Antibody Fv design against a bacterial plasmid stabilization protein

The site on this bacterial plasmid stabilization protein mixes exposed hydrocarbon with dense charge. A helix presents aliphatic side chains between basic residues and an aspartate, and the neighbouring surface carries a cluster of arginines. The chemical problem is to cover the nonpolar patches without leaving charges cut off from both water and a partner. All structures and outcomes described here are computed predictions, and none has been verified by measurement.

Target sequence: MYTIVVSHSAEKDLERLPNAILKRVVIAIDGLASEPRPSGCKKLKGEKEQLYRVRIGDYRIIYMIADKIQVVDIRRIRHRKEVYE

Starting Fv: VH: QVQLQQPGAELVQPGTSVRLSCKASGYTFTNYVIHWVKQRPGQGLEWIGEISPYYGFTNYNEKFKTKATLTVDKSSSTAYMQLSSLTSEDSAVYYCTRSMVTPFYFQYWGQGTLVTVSA VL: DIQMTQSPASLSASVGETVTITCRASGNIEDDLAWYQQKQGKSPQLLVYNADTLEDGVPSRFSGSESGTQYSLKINSLQPEDFGSYYCQHYKTVFTTFGSGTKLELK

Numbering runs sequentially along each chain, not by an antibody scheme. Binder residues are marked heavy or light.

In the starting model, heavy CDR-H2 lies along the target helix from Ala20 to Asp30, with heavy CDR-H3 and light CDR-L3 also touching it. The acidic light CDR-L1 faces target Arg55 and Arg60. Each round mutates the parent sequence, meaning the best design so far, and is judged against it.

Round 1. As long as heavy p.Glu50Tyr, heavy p.Tyr55Gly and light p.Lys92Tyr are included, the binder is expected to underperform the parent sequence. In the parent, heavy Glu50 forms a salt bridge with target Arg24, heavy Tyr55 hydrogen-bonds to target Asp30, and light Lys92 pairs with target Asp58 amid several arginines. The variant cannot be placed reliably and is dropped. Losing these polar partners is a plausible cause, but no single mutation can be blamed.

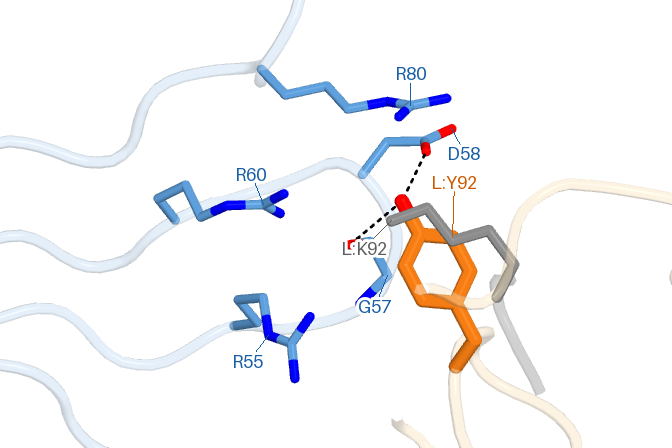
Light p.Lys92Tyr near target Arg55, Asp58, Arg60 and Arg80, with the old side chain gray, the new one orange and target residues blue. Here and below, any dashes link polar atoms that lie close in one sampled model; some don't hold up in repeat predictions, and the text doesn't count them.

Round 2. The light p.Asp32Asn variant, modelled with the target, is seemingly a weaker binder. Light Asp32 forms a salt bridge with target Arg55, and asparagine keeps its shape while removing the charge. No dependable complex emerges, so the importance of that charge is an inference. The aspartate stays.

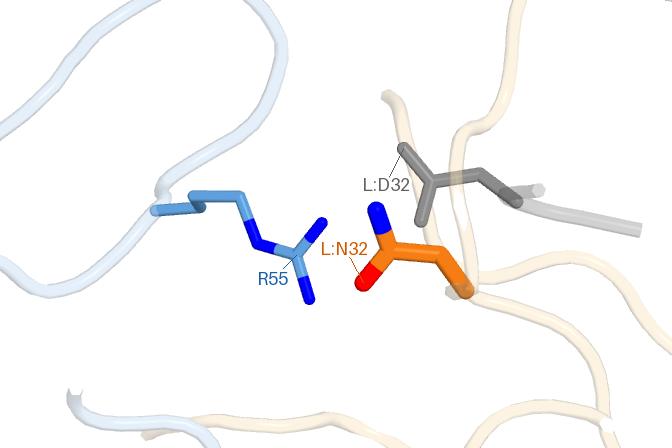
Light p.Asp32Asn beside target Arg55.

Round 3. The variant with heavy p.Asn31Arg, p.Ser52Tyr and p.Tyr54Arg shows better predicted binding. Heavy Tyr52 keeps the serine's contact with target Ile27 and adds a hydrogen bond to target Asp30. The other two positions previously had no steady partner; now heavy Arg54 forms a salt bridge with the same aspartate, while heavy Arg31 grazes target Met1 and Ser34. Fuller engagement of the aspartate probably helps, though the contributions are not separated. All three mutations are carried forward.

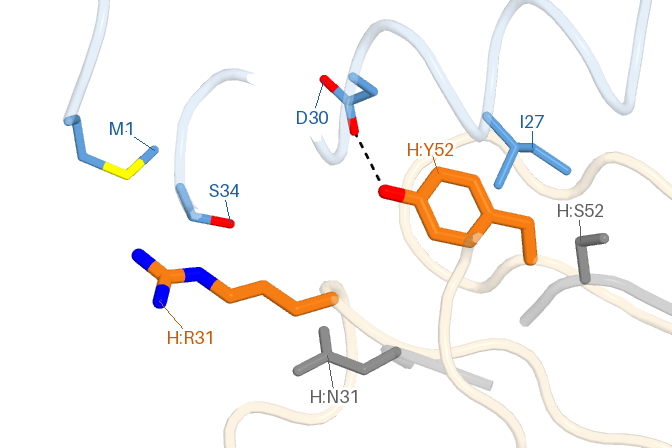
Heavy p.Ser52Tyr and p.Asn31Arg with target Met1, Ile27, Asp30 and Ser34.

Round 4. The light p.Thr93Ser variant is predicted to bind the target about as well as the parent sequence. Both side chains only brush target Arg24, so the threonine's methyl group appears to matter little. A new contact between heavy Val101 and target Gly31 brings no evident benefit, and the mutation is not kept.

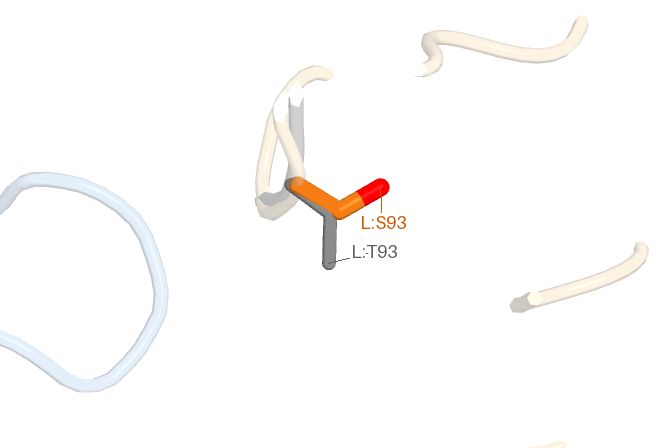
Light p.Thr93Ser, with no target residue near enough to be drawn.

Round 5. With heavy p.Tyr52Ala included, the binder is expected to fall behind the parent sequence. Alanine still touches target Ile27 but cannot hydrogen-bond to target Asp30, and an added contact between heavy Thr102 and target Val54 does not compensate. This suggests that the tyrosine's reach and hydroxyl contribute in their own right, and it is retained.

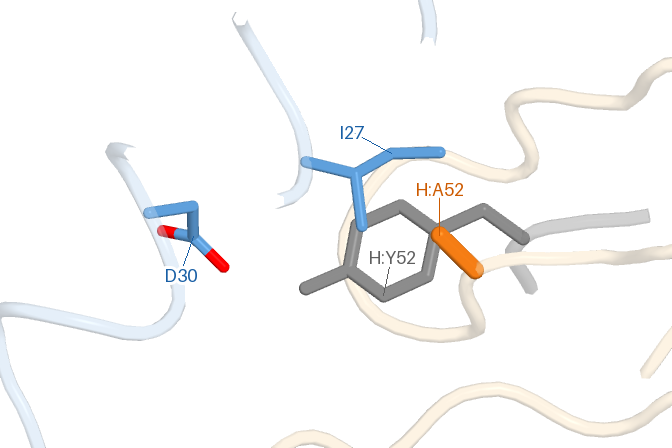
Heavy p.Tyr52Ala beside target Ile27 and Asp30.

Round 6. The heavy p.Pro103Tyr variant is, as modelled, a far weaker binder. The proline, in CDR-H3, lightly touches target Ser39, whereas the variant has no reliable placement. A large ring may not fit here, or the loop may depend on proline's restricted backbone. The parent sequence stands.

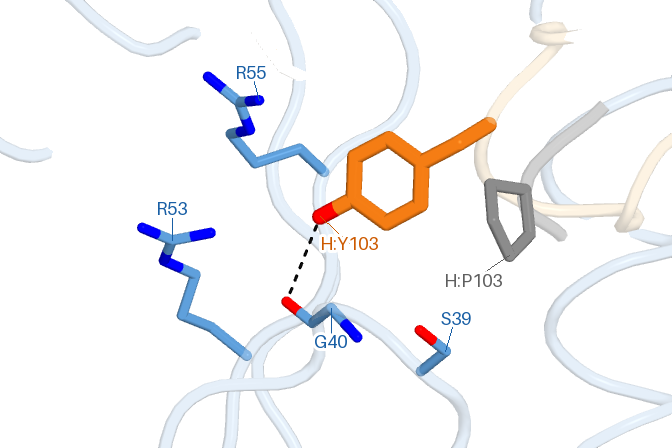
Heavy p.Pro103Tyr with target Ser39, Gly40, Arg53 and Arg55.

Round 7. The heavy p.Thr102Arg variant shows much poorer predicted binding. In the parent, the threonine makes glancing contact with target Ala28, Arg55 and Ile56. The variant yields no trustworthy complex and is discarded. A long cation is probably ill suited to a largely nonpolar spot beside a target arginine.

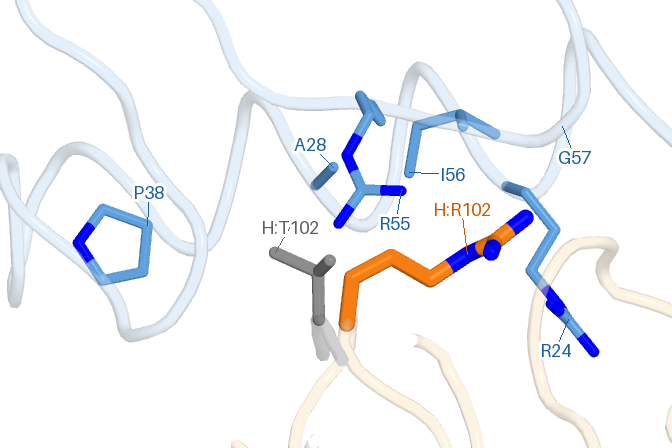
Heavy p.Thr102Arg laid onto the earlier design's pose, near target Arg24, Ala28, Pro38, Arg55 and Ile56.

Round 8. The variant with heavy p.Thr102Val, light p.Tyr91His and light p.Thr96Pro is predicted to bind the target better. Valine replaces the threonine's hydroxyl with a methyl, and marginal contacts give way to packing against target Ala28, Pro38, Gly40 and Val54. Light position 91 has no steady contact before or after, light Pro96 just reaches target Arg24, and heavy Val33 now meets target Ile27. Better nonpolar packing is a reasonable explanation, but the gain belongs to the three together, and all enter the parent sequence.

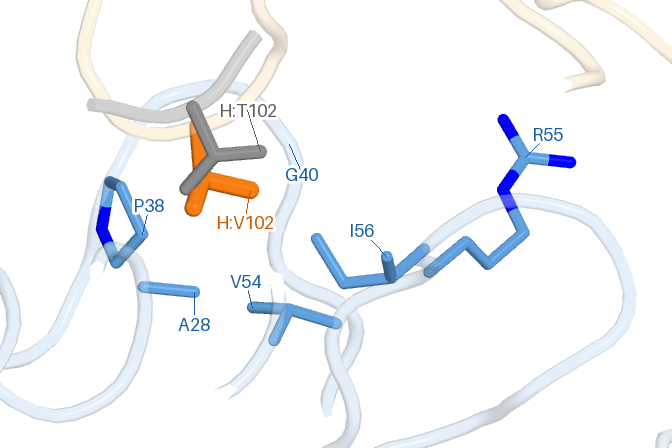
Heavy p.Thr102Val among target Ala28, Pro38, Gly40 and Val54.

Round 9. As long as heavy p.Arg54Tyr, heavy p.Asn59Ala and light p.Asp31Glu are included, the binder is predicted to trail the parent sequence. Heavy position 54 loses its salt bridge to target Asp30, and heavy position 59 its contact with target Ala20, while light Glu31 preserves the bridge to target Arg55. Heavy Tyr55 also lets go of target Asp30, and heavy Val101 trades target Ile27 for Gly31. A looser hold on the helix seems the likeliest cause. None of the three is kept.

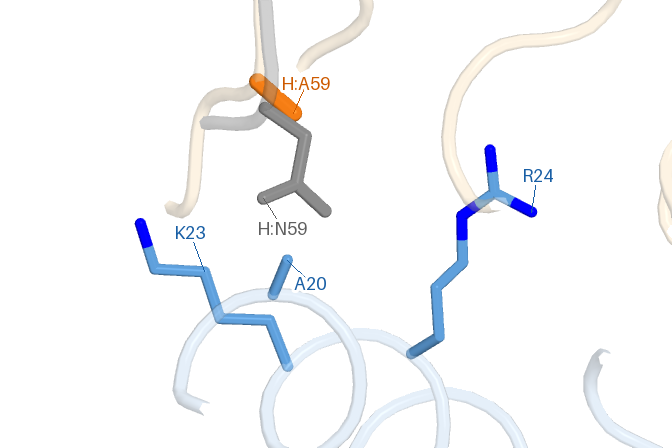
Heavy p.Asn59Ala near target Ala20, Lys23 and Arg24.

Round 10. The light p.Asp31Thr variant, modelled in complex with the target, appears to be a weaker binder. The salt bridge to target Arg55 becomes a hydrogen bond, and the positive light Lys92 now sits close to that arginine. As in round 2, a neutral polar group seems a poor substitute for a carboxylate, so light Asp31 remains.

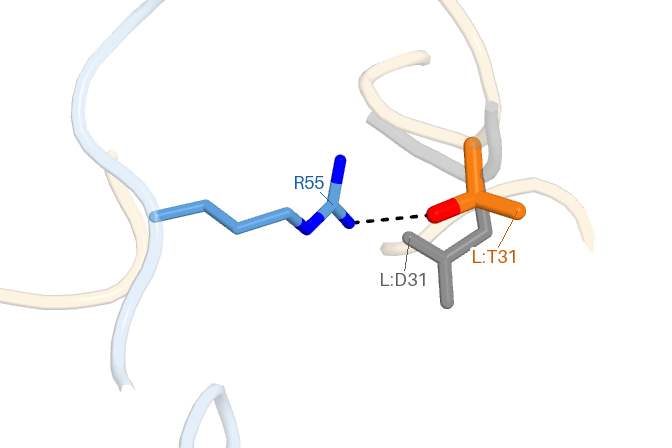
Light p.Asp31Thr beside target Arg55.

Round 11. The variant with heavy p.Tyr52Trp, heavy p.Thr58Val and light p.Tyr49Ser shows far poorer computed binding. In the parent, heavy Tyr52 engages target Ile27 and Asp30, heavy Thr58 makes a backbone hydrogen bond to target Lys23, and the framework residue light Tyr49 has no steady target contact. Tryptophan may crowd the helix, or the other changes may disturb loop support; without a credible complex, these possibilities cannot be separated. The set is dropped.

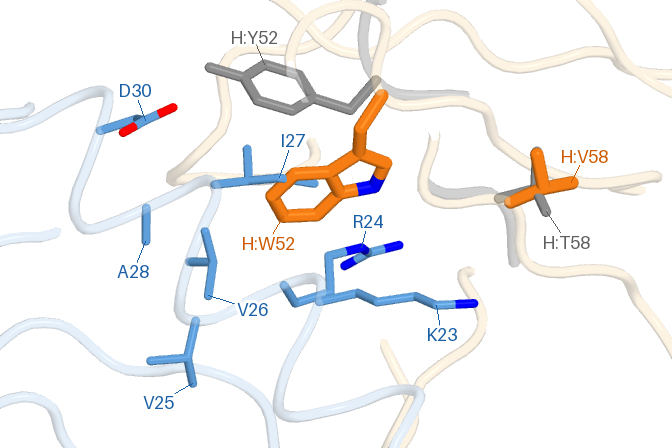
Heavy p.Tyr52Trp and p.Thr58Val laid onto the earlier design's pose, along target Lys23, Val26, Ile27 and Asp30.

Round 12. The heavy p.Val33Ile variant is predicted to bind the target better. Both residues rest against target Ile27 from CDR-H1, and the extra carbon plausibly fills that nonpolar contact more completely. The only other change, light Lys92 nearing the like-charged target Arg55, does not explain a gain. Heavy Ile33 is carried forward.

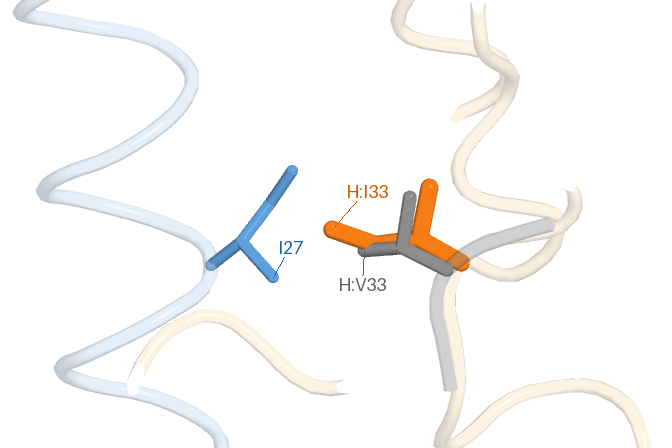
Heavy p.Val33Ile beside target Ile27.

Round 13. With light p.Val94Thr included, the binder is expected to underperform the parent sequence. The backbone hydrogen bond to target Arg24 survives, but packing against target Ala20 and Ile21 disappears. Since the two side chains are similar in size, the added polarity is the likely problem. The valine stays.

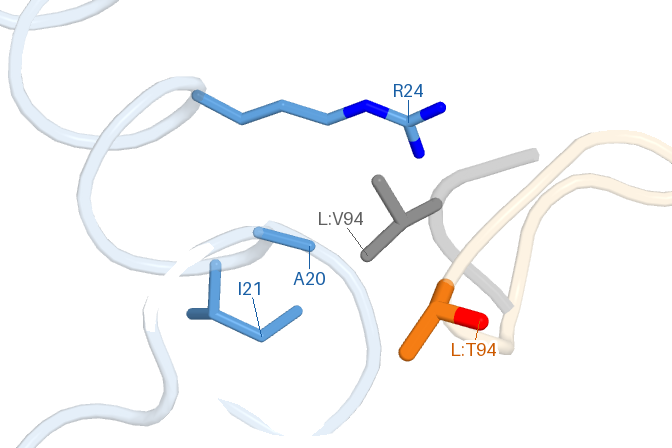
Light p.Val94Thr with target Ala20, Ile21 and Arg24.

Round 14. The heavy p.Val101Leu variant, modelled on the target, is seemingly a weaker binder. Valine nestles among target Arg24, Ile27, Ala28 and Ile56, whereas leucine only skims target Gly31. Light Lys92 also loses its hydrogen bond to the backbone of target Gly57. The longer side chain may fit poorly and displace the binder, and it is not adopted.

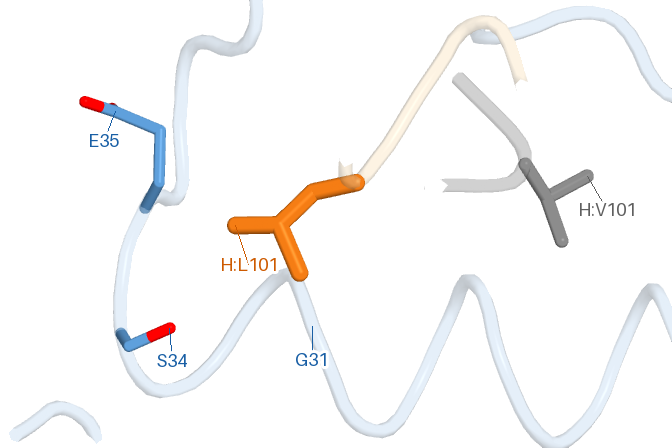
Heavy p.Val101Leu, with the old binder laid onto the new pose, near target Gly31, Ser34 and Glu35.

Round 15. The light p.Phe95Val variant shows better predicted binding. Phenylalanine lies against target Ala20, while valine makes no steady target contact. Elsewhere, heavy Glu50 gains packing against target Arg24. Removing the ring might let neighbouring residues settle, but the contacts do not clearly explain the result. The mutation joins the parent sequence.

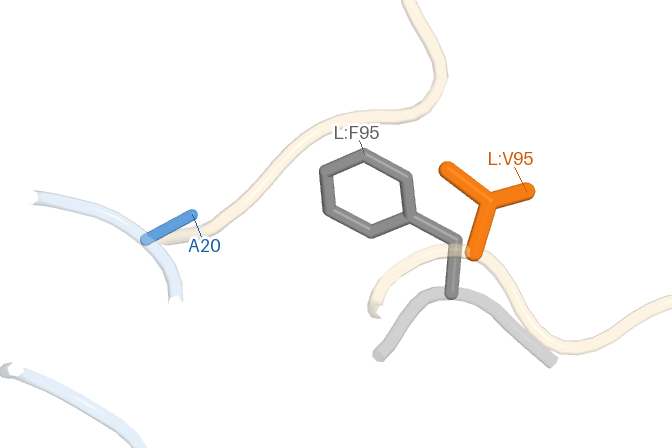
Light p.Phe95Val near target Ala20.

Round 16. The variant with heavy p.Tyr52Lys, light p.Asp32Gln and light p.Val94Trp is predicted to bind the target far worse. The replaced residues respectively hold target Ile27 and Asp30, pair with target Arg55, and cover target Ala20 and Ile21. No reliable binding geometry is found. Each position has already been sensitive to a single mutation, so any or all could contribute. The parent sequence is unchanged.

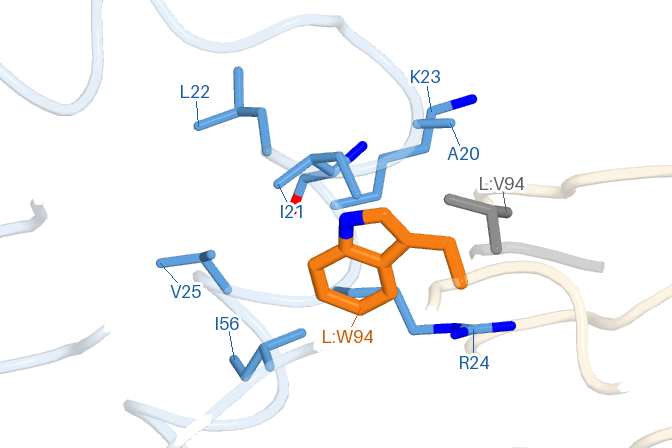
Light p.Val94Trp laid onto the earlier design's pose, near target Ala20, Ile21, Arg24 and Ile56.

Round 17. As long as heavy p.Tyr52Arg is included, the binder is expected to fall far short of the parent sequence. Arginine could in principle pair with target Asp30, yet the variant cannot be placed with confidence. Tyrosine both hydrogen-bonds to that aspartate and covers target Ile27, a combination that a flexible cation apparently cannot reproduce. The tyrosine is retained.

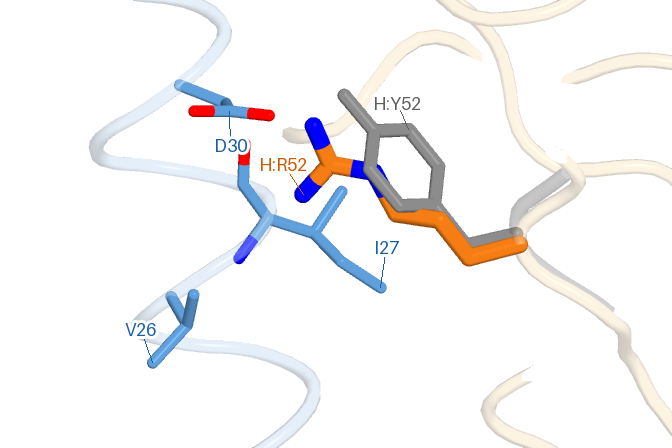
Heavy p.Tyr52Arg laid onto the earlier design's pose, beside target Val26, Ile27 and Asp30.

Round 18. The heavy p.Pro103Asp variant, modelled in complex, is seemingly a much weaker binder. Packing against target Ser39 becomes a hydrogen bond. Although heavy Val102 and Phe104 gain contacts, heavy Tyr55, Asn59 and Val101 lose interactions with target Val26, Ala20 and Arg24 respectively. Two very different replacements have now fared badly here, suggesting that proline holds the loop in shape. It stays.

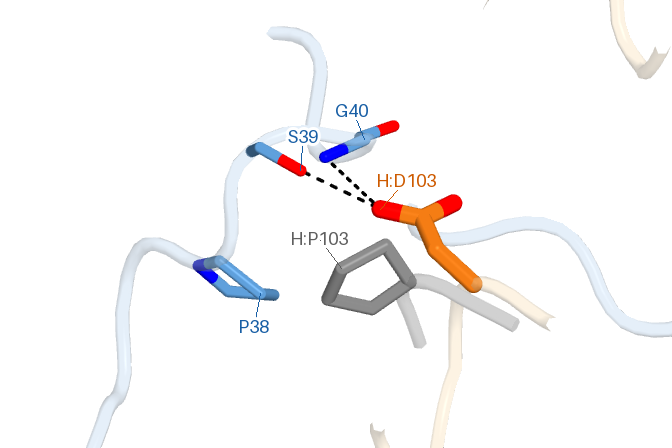
Heavy p.Pro103Asp with target Pro38, Ser39 and Gly40.

The best design overall is the one from round 15, which has a confidently modelled interface and is predicted to bind far better than the start. It carries heavy p.Asn31Arg, p.Val33Ile, p.Ser52Tyr, p.Tyr54Arg and p.Thr102Val, with light p.Tyr91His, p.Phe95Val and p.Thr96Pro.

Final Fv: VH: QVQLQQPGAELVQPGTSVRLSCKASGYTFTRYIIHWVKQRPGQGLEWIGEIYPRYGFTNYNEKFKTKATLTVDKSSSTAYMQLSSLTSEDSAVYYCTRSMVVPFYFQYWGQGTLVTVSA VL: DIQMTQSPASLSASVGETVTITCRASGNIEDDLAWYQQKQGKSPQLLVYNADTLEDGVPSRFSGSESGTQYSLKINSLQPEDFGSYYCQHHKTVVPTFGSGTKLELK

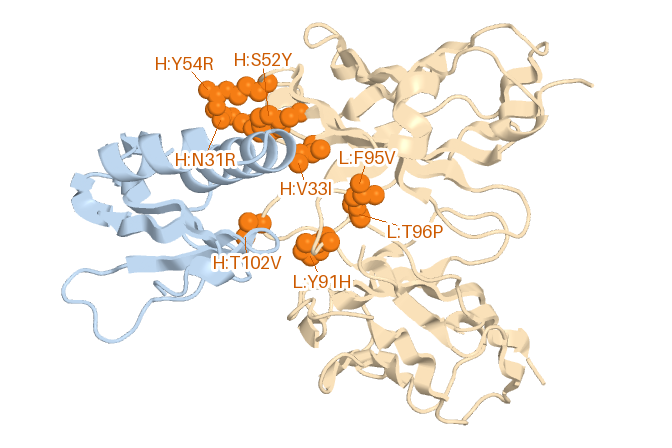
The whole final complex, with the target pale blue, the binder pale orange and side chains that differ from the start as orange spheres.

The predictions favor closely sized nonpolar side chains over the target helix and the surface beside it. Heavy Ile33, Tyr52, Phe57 and Val101 surround target Ile27, light Val94 covers target Ala20 and Ile21, and heavy Val102 meets target Pro38 and Val54. Proline is preferred at heavy 103, and valine over phenylalanine at light 95.

They also favor partners for the surrounding charges. Light Glu30, Asp31 and Asp32 face the arginine cluster around target Arg55, heavy Glu50 pairs with target Arg24, and light Lys92 with target Asp58. Target Asp30 takes hydrogen bonds from heavy Tyr52 and Tyr55 and a salt bridge from heavy Arg54. On the modelled evidence, the changes to avoid are neutralizing light 31 or 32, adding polarity at light 94, lengthening heavy 101, placing arginine at heavy 102, and replacing heavy Tyr52 or Pro103.